Student: The target is a TonB-like protein from Flavobacterium, and its sequence is MKKNLLLFIFLISSISTIAQKTIEYNGEKINSLDENNNQTGIWKLFDEKNNVLISCEFKGGKLIGDTKFYKNSMLIASFNNDDKLEIYKDSKTIICNYYRKEDNSQTLIDTKGKELDSDVIKYYAQAAEVMPMFYGGVSKLYEFIGNNFNSSGNKGKLKIQFYIDPKGFATQVEIKESTNPKLNDEAIRVMNLLPRWQPAHQGGAFVKCPYIIPITIN
The starting binder, a nanobody, is QVQLVESGGGSVQAGGSLRLSCAASGQDFLINAVGWFRQAPGKEREGVAALGTLSGFTYYADSVKGRFTVSLDNAKNTVYLQMNSLKPEDTALYYCAASFGPLLSGLLINGVDYWGQGTQVTVSA

This is the structural model for those sequences.
Amino acid sequence: MKKNLLLFIFLISSISTIAQKTIEYNGEKINSLDENNNQTGIWKLFDEKNNVLISCEFKGGKLIGDTKFYKNSMLIASFNNDDKLEIYKDSKTIICNYYRKEDNSQTLIDTKGKELDSDVIKYYAQAAEVMPMFYGGVSKLYEFIGNNFNSSGNKGKLKIQFYIDPKGFATQVEIKESTNPKLNDEAIRVMNLLPRWQPAHQGGAFVKCPYIIPITIN
Amino acid sequence: QVQLVESGGGSVQAGGSLRLSCAASGQDFLINAVGWFRQAPGKEREGVAALGTLSGFTYYADSVKGRFTVSLDNAKNTVYLQMNSLKPEDTALYYCAASFGPLLSGLLINGVDYWGQGTQVTVSA
Repeated sequence: MKKNLLLFIFLISSISTIAQKTIEYNGEKINSLDENNNQTGIWKLFDEKNNVLISCEFKGGKLIGDTKFYKNSMLIASFNNDDKLEIYKDSKTIICNYYRKEDNSQTLIDTKGKELDSDVIKYYAQAAEVMPMFYGGVSKLYEFIGNNFNSSGNKGKLKIQFYIDPKGFATQVEIKESTNPKLNDEAIRVMNLLPRWQPAHQGGAFVKCPYIIPITIN
Repeated sequence: QVQLVESGGGSVQAGGSLRLSCAASGQDFLINAVGWFRQAPGKEREGVAALGTLSGFTYYADSVKGRFTVSLDNAKNTVYLQMNSLKPEDTALYYCAASFGPLLSGLLINGVDYWGQGTQVTVSA
């Protein structure tokens, strides 16, 4: 008995509606989210010249192992889950902790409770203070906006504020300035289409960070 | 347009205290770092203290650690510099600064996005 049934294979390509779970950047698959949107696998943050600054690993949204900080391809610090920071400067290892004061501010203290010298803090901060970045840089951000923006013949200038959350999602989109309100809804729609970004990392943690972009529609 | 207006400068004897205030107005979006710079006569402008508005992480120049405290009142959009145990070497024009960049960028002159006009602090021997 022969089956002569032509199966119509309906190939549904996962297009623009799939949340980007893994970033492909510099030939690597990094900054992944699992099926519950928790951080998983190897995470890396880069400077504007594509040098690695931070590398860490997650499982189920929790750090495993050390967070490593780099400058000029050199390991300059490591931070573990016990809130111990090791800074590697001048062939010495400086062991310190983040310390949260009563006013909710933070600093770095050594094992004797003394605040670190400013040169040591600056040395660490050159890798540890990371801003959000659209993958490929600001020119690729404007290319994305231009490819998705339907002005319907309207012209104007906008200033748009949003936040990049600790997982790299653009959120809380707000039009701060607009010369033509007819563009506002389209601007919000396009900004809500943004793919995941590199998140900010400051004060020993991934943090939500504001971003502002001016747009001119000709 | 962010505008930064300093106040609280003045003259004080060595060992005294002053509190500088910097009121921010006209903010279009959240500032990521705030801080204070100073410029003494014949010297370059230098970073004194900075605060990350999101992380709360602070930075102080070594010459002021233990004597100066930077703080932020989000409800009033005001950043403060509490200056204790003042020395004649602290005599300078003090500037409020704000940055969209990280804390370190807010401590570099070229990393500052908004400047105040400055307030004079004079410490007599």
Every structure here is modelled, and every verdict on binding is a prediction drawn from the computed interface, not a laboratory measurement. Numbers simply count along each chain as shown, not by an antibody scheme. The first step changes serine 55 to phenylalanine, in the binder's CDR2. Ser55 makes a backbone hydrogen bond to the target's Gln106 and rests against the target's Gln202. What happens when a large aromatic ring replaces that small side chain?

Tutor: Predicted affinity falls sharply, so the parent sequence stays as it is. The model can no longer place residue 55 reliably against the target, which leaves no new contacts to interpret. The jump in size may be too much for the loop as it stands, but that is an inference about this parent only.

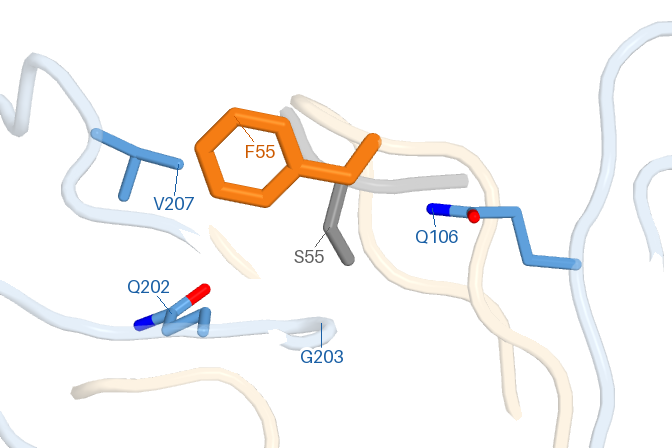
Serine 55 to phenylalanine, laid onto the earlier design's pose, with the old side chain gray, the new one orange and target residues Gln106, Gln202, Gly203 and Val207 blue. Throughout, dashed lines are the polar contacts of just the one model drawn; a bond that most other predictions lack is treated as absent in the text.

Student: The next step makes two mutations at once: leucine 30 to phenylalanine in CDR1, and threonine 58 to aspartate in CDR2. Leu30 packs against the target's Tyr163 and Pro210. Thr58 pairs with the target's Gln106 backbone to backbone, and its side chain also hydrogen-bonds to that residue's backbone. How does the pair do?

Tutor: Badly: the step brings a large predicted loss, and neither mutation is kept. Both new residues lack a dependable modelled position. Aspartate brings a negative charge to a spot where a neutral hydroxyl had been working, which may hurt, but with two mutations together the blame can't be divided.

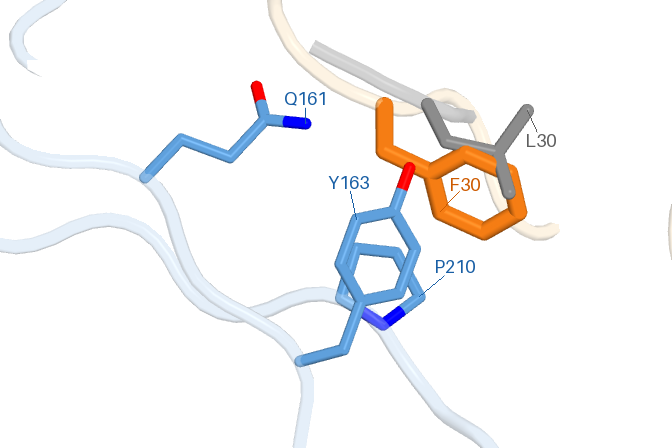
Leucine 30 to phenylalanine, laid onto the earlier design's pose, with target residues Gln161, Tyr163 and Pro210.

Student: Now a single mutation, leucine 54 to tyrosine in CDR2. Leu54 sits on the target's Cys209 and Pro210. Tyrosine is larger and carries a hydroxyl. Does that help?

Tutor: No, predicted affinity falls, plainly though not drastically, and the parent sequence is unchanged. Tyr54 still packs on the target's Pro210 but gives up Cys209. Elsewhere, the binder's Tyr59 loses its hydrogen bond to the target's Lys122, and Asp62 loses both its side-chain hydrogen bond to the target's Ser118 and its packing there. Leu104 picks up the target's Gln126, a small return. The likely reason is that a bulkier, more polar side chain suits this greasy spot less well than leucine.

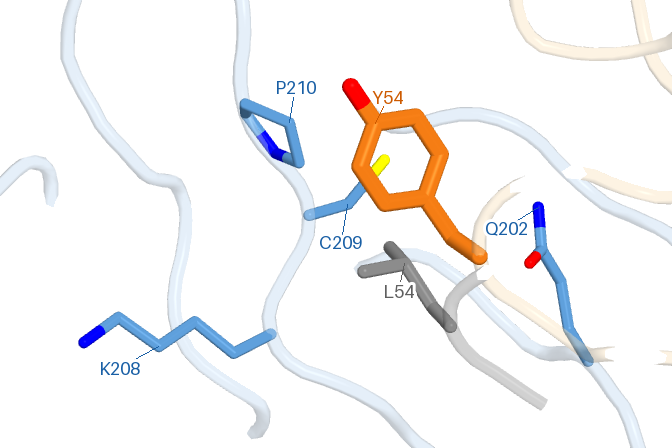
Leucine 54 to tyrosine, with target residues Gln202, Lys208, Cys209 and Pro210.

Student: This step has three mutations: phenylalanine 29 to leucine in CDR1, leucine 54 to isoleucine in CDR2, and leucine 104 to serine in CDR3. Phe29 has no steady contact with the target. Leu54 packs on the target's Cys209 and Pro210, and Leu104 on its Lys122 and Ala125. What does the trio do?

Tutor: It gives a large predicted gain, and all three mutations enter the parent sequence. Ile54 now packs on the target's Val207 and Cys209, while Ser104 keeps Ala125 but lets go of Lys122. Leu29 still makes no steady contact. Around them, the binder's Leu30 reaches the target's Ile212 and Ser55 gains a hydrogen bond to Glu129, although Tyr59 loses its bond to Lys122. Isoleucine keeps position 54 greasy and compact, which fits the surface, but no single mutation can claim the gain.

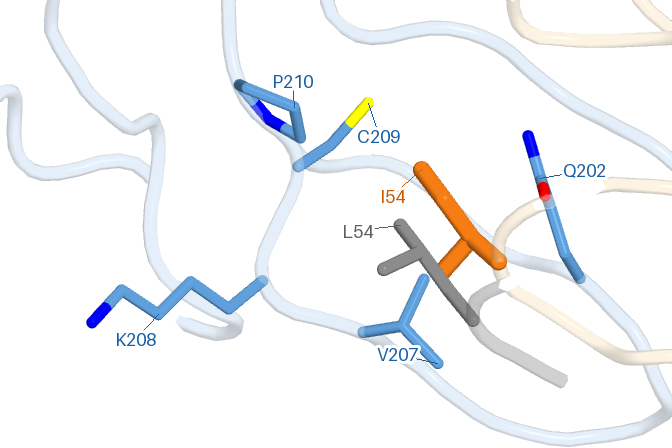
Leucine 54 to isoleucine, with target residues Gln202, Val207, Lys208, Cys209 and Pro210.

Student: From that new parent, leucine 30 becomes valine and tyrosine 59 becomes phenylalanine. Leu30, in CDR1, packs on the target's Pro210, Tyr211 and Ile212. Tyr59, in CDR2, packs on its Ser118 and Lys122. Both replacements are conservative. Are they harmless?

Tutor: Not according to the predictions: affinity falls, and the parent sequence keeps Leu30 and Tyr59. Val30 touches the target's Gln161, Pro210 and Ile212 but not Tyr211. Phe59 holds Ser118 and Lys122 and even adds Ile121, while the binder's Asp62 stops packing on Ser118. Valine offers less greasy surface than leucine, and phenylalanine lacks tyrosine's hydroxyl; either could matter, and this step doesn't separate them.

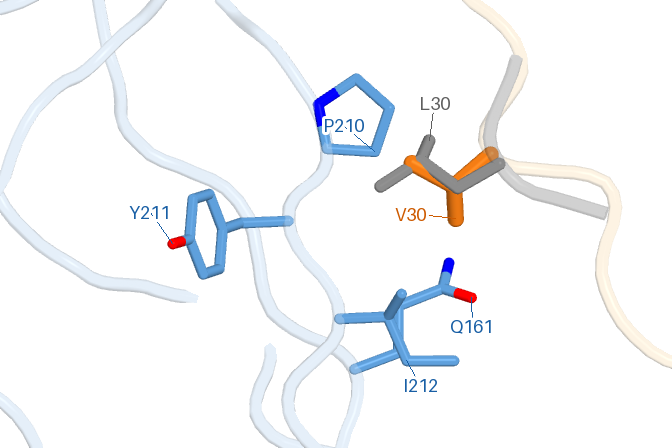
Leucine 30 to valine, with target residues Gln161, Pro210, Tyr211 and Ile212.

Student: Glycine 106 to alanine is alone this time. It lies in CDR3 and has no steady contact with the target, so can one extra methyl group matter?

Tutor: It can: this is a predicted gain, and Ala106 joins the parent sequence. The new residue doesn't touch the target steadily either, and the only listed change is that the binder's Lys65 stops packing on Glu115. The contacts therefore don't explain the result. Alanine is less flexible than glycine, so it may steady the loop, but that is only an inference.

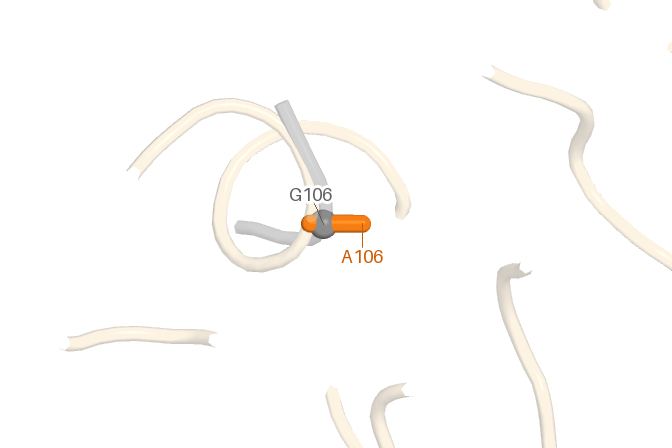
Glycine 106 to alanine, with no target residue close enough to be drawn.

Student: One residue along, leucine 107 changes to proline. Leu107 packs on the target's Lys122. How does the loop take it?

Tutor: Poorly. Predicted affinity drops a long way and the parent sequence retains Leu107. Pro107 only grazes Lys122, and the disturbance extends further: the binder's Asn32 loses its hydrogen bond to the target's Gln202, and Leu103 no longer packs on Glu129. Proline's rigid ring probably disrupts the shape of CDR3.

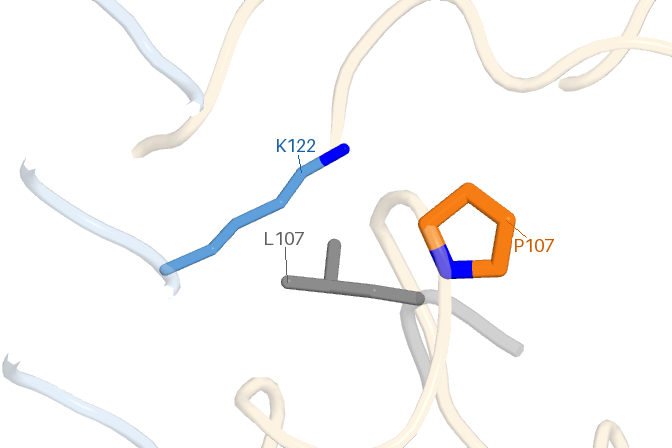
Leucine 107 to proline, with target residue Lys122.

Student: In CDR1, leucine 29 goes to phenylalanine, restoring the residue the binder started with. In the current parent, Leu29 has only marginal contact with the target's Ile212. Does the ring find something to hold?

Tutor: It does, yet predicted affinity is essentially level, so Leu29 stays in the parent sequence. Phe29 packs on the target's Pro214, and the binder's Gln27 gains a backbone hydrogen bond to Lys159. Against that, Tyr59 loses its packing on Ile121. The gains and the loss may roughly cancel.

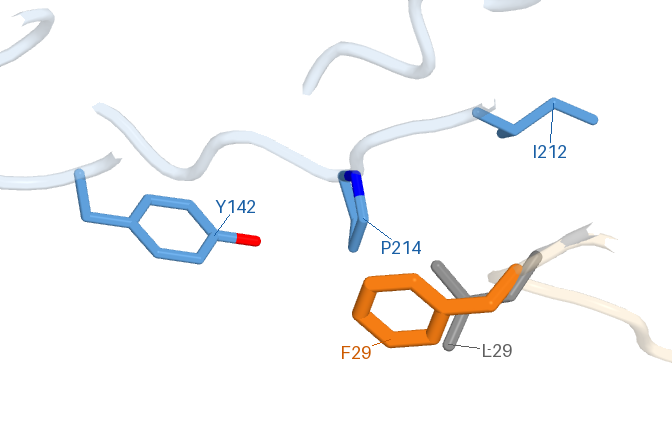
Leucine 29 to phenylalanine, with target residues Tyr142, Ile212 and Pro214.

Student: Three mutations again: asparagine 32 to leucine in CDR1, and glycine 101 to glutamate and serine 104 to leucine in CDR3. Asn32 packs on the target's Met131 and hydrogen-bonds to its Gln202. Gly101 only brushes Met131, and Ser104 packs on Ala125. What comes of adding two greasy side chains and a charge?

Tutor: A large predicted loss; none of the three is carried forward. On contacts alone this looks surprising. Leu32 packs on the target's Met131, Cys209 and Pro210, and Leu104 packs on Gln126 with a backbone hydrogen bond to Glu129. Glu101 still makes only slight contact with Met131. Extra greasy contact evidently doesn't guarantee a better prediction, and the step can't show which mutation does the harm.

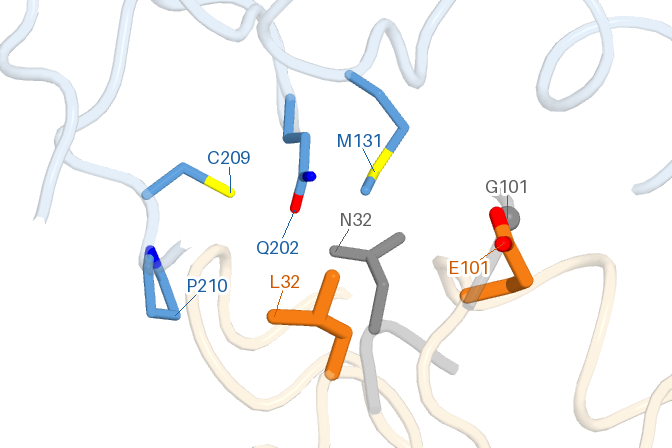
Asparagine 32 to leucine and glycine 101 to glutamate, with target residues Met131, Gln202, Cys209 and Pro210.

Student: Then glycine 101 to serine, by itself, is a useful follow-up. The glycine's contact with the target's Met131 is marginal, and serine is small and uncharged. Is it tolerated?

Tutor: Apparently not. Predicted affinity again falls steeply, and Gly101 remains in the parent sequence. Ser101 meets Met131 as lightly as before, and the one listed loss is Tyr59's packing on the target's Ile121. That is too little to explain the drop. Glycine allows backbone shapes that other residues disfavor, so any side chain here may strain CDR3.

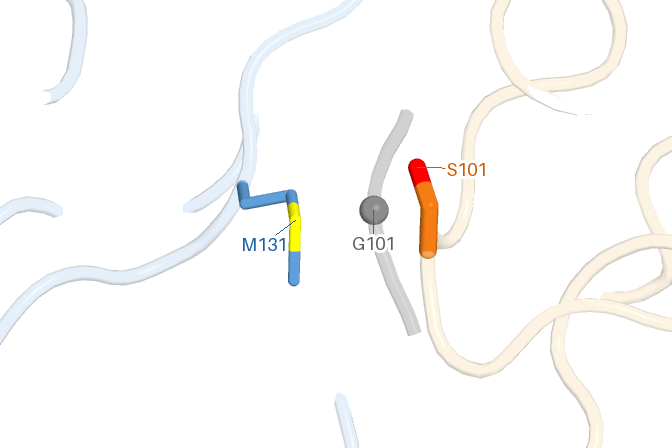
Glycine 101 to serine, with target residue Met131.

Student: Position 55 returns: serine 55 to phenylalanine, now together with leucine 108 to aspartate in CDR3. In this parent, Ser55 makes a backbone hydrogen bond to the target's Gln106, another hydrogen bond to Glu129, and packs on Gln202. Leu108 has no steady contact with the target. Does the changed background matter?

Tutor: It seems to. This time there is a predicted gain, and both mutations enter the parent sequence. Phe55 packs on the target's Gln202, Val207 and Cys209, with a backbone hydrogen bond to Arg100. Asp108 still touches nothing steadily. The binder's Lys65 gains packing on Glu115 and Ser118, and Leu103 gains a backbone hydrogen bond to Glu129; in exchange, Asn32 loses its bond to Gln202, and Phe57 its packing on Tyr98 and Thr107. An aromatic ring suits the greasy side chains of Val207 and Cys209, though Asp108 may share the credit.

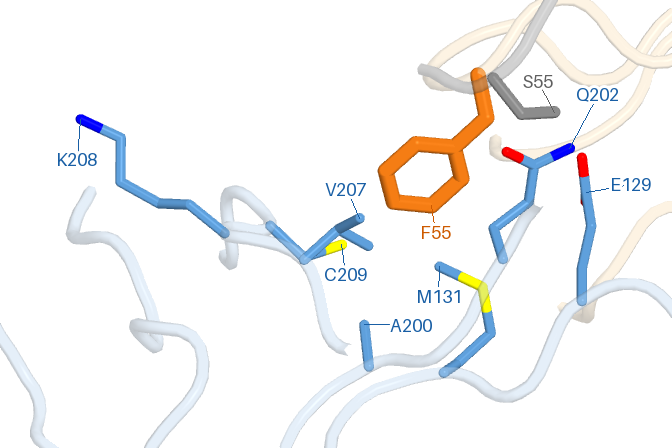
Serine 55 to phenylalanine, with target residues Glu129, Met131, Ala200, Gln202, Val207, Lys208 and Cys209.

Student: If a ring works there, what about a bigger one? This step takes phenylalanine 55 to tryptophan, with serine 104 to threonine and leucine 107 to phenylalanine. Phe55 has the contacts you just gave, Ser104 packs on the target's Gln126, and Leu107 on its Lys122.

Tutor: Predicted affinity falls heavily, and the parent sequence is untouched. Trp55 keeps its packing on the target's Gln202, Val207 and Cys209 but loses the backbone hydrogen bond to Arg100. Thr104 swaps Gln126 for a backbone hydrogen bond to Glu129, and Phe107 hardly meets Lys122. Nearby, the binder's Leu29, Ile54 and Tyr59 lose packing on Pro214, Cys209 and Ser118 respectively. The added bulk may push the loops out of place, but the three mutations can't be untangled.

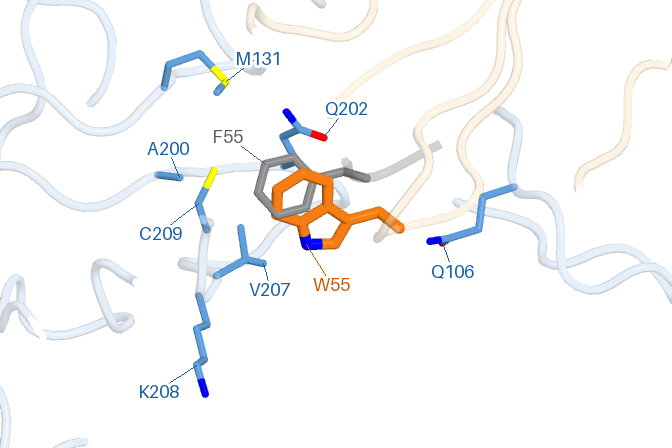
Phenylalanine 55 to tryptophan, with target residues Gln106, Met131, Ala200, Gln202, Val207, Lys208 and Cys209.

Student: Back in CDR1, aspartate 28 becomes asparagine and leucine 29 becomes phenylalanine. Both old residues pack on the target's Pro214. Is the charge at 28 needed?

Tutor: The predictions show no real change, so the parent sequence keeps Asp28 and Leu29. Asn28 and Phe29 both still pack on Pro214. Further away, contacts trade places: the binder's Phe57 gains Tyr98, Thr107 and a backbone hydrogen bond to Glu129 but leaves Tyr124, while Lys65 loses Ser118 and Leu103 its bond to Glu129. Since Asp28 is packing on a proline here, its charge may count for little.

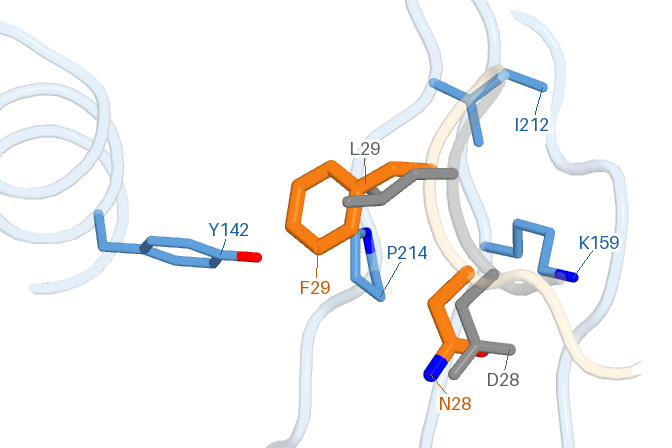
Aspartate 28 to asparagine and leucine 29 to phenylalanine, with target residues Tyr142, Lys159, Ile212 and Pro214.

Student: Here tyrosine 59 in CDR2 changes to glutamate, and proline 102 in CDR3 to valine. Tyr59 packs on the target's Ser118 and Lys122, Pro102 on its Glu129 and Met131. Could glutamate's charge pair with that lysine?

Tutor: The model finds no such pairing. There is a large predicted loss, neither new residue settles into a trustworthy position, and the parent sequence stands. Glutamate gives up the aromatic surface that tyrosine lays on the target, a likely cost, but the valine may contribute too.

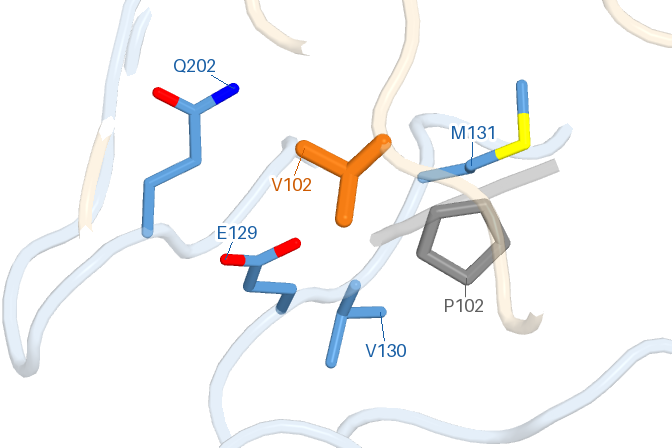
Proline 102 to valine, with target residues Glu129, Val130, Met131 and Gln202.

Student: So which design ends up best?

Tutor: The parent as it now stands, predicted to bind far better than the start. It carries Leu29, Ile54, Phe55, Ser104, Ala106 and Asp108: QVQLVESGGGSVQAGGSLRLSCAASGQDLLINAVGWFRQAPGKEREGVAALGTIFGFTYYADSVKGRFTVSLDNAKNTVYLQMNSLKPEDTALYYCAASFGPLSSALDINGVDYWGQGTQVTVSA

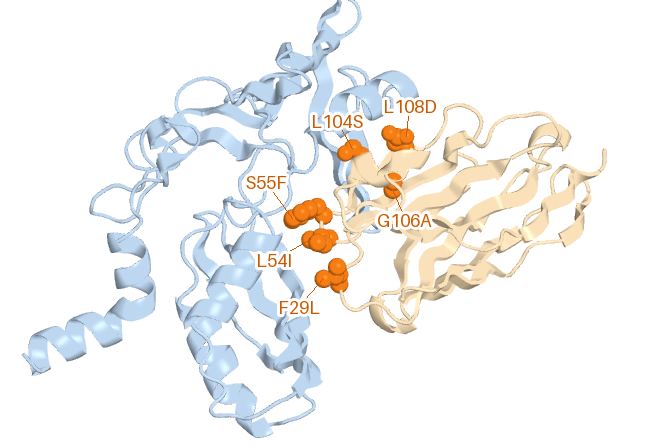
The whole final complex, with the target pale blue, the binder pale orange, and the side chains that differ from the start as orange spheres.

Student: What does this target want from a binder, then?

Tutor: The predictions favor a CDR2 that lies along the target's Gln106 and reaches its Val207, Cys209 and Pro210. Position 54 wants a compact, greasy side chain; tyrosine alone is worse there. Position 55 favors phenylalanine, but only in the later background, and tryptophan came with a loss in mixed company. Thr58 bonds to Gln106 and Tyr59 covers Ser118 and Lys122. Both are best kept, though their replacements were never tested alone.

In CDR1, leucine at 30 looks best against Pro210 and Ile212, with the same caution, while 28 and 29 tolerate change. In CDR3, keep Gly101 free of a side chain and keep Leu107 on Lys122, avoiding proline there. Pro102 meets Glu129 and Met131 and is worth keeping, while alanine at 106 helps without touching the target. Above all, avoid judging a mutation by its contact count: added bulk or grease often came with a predicted loss.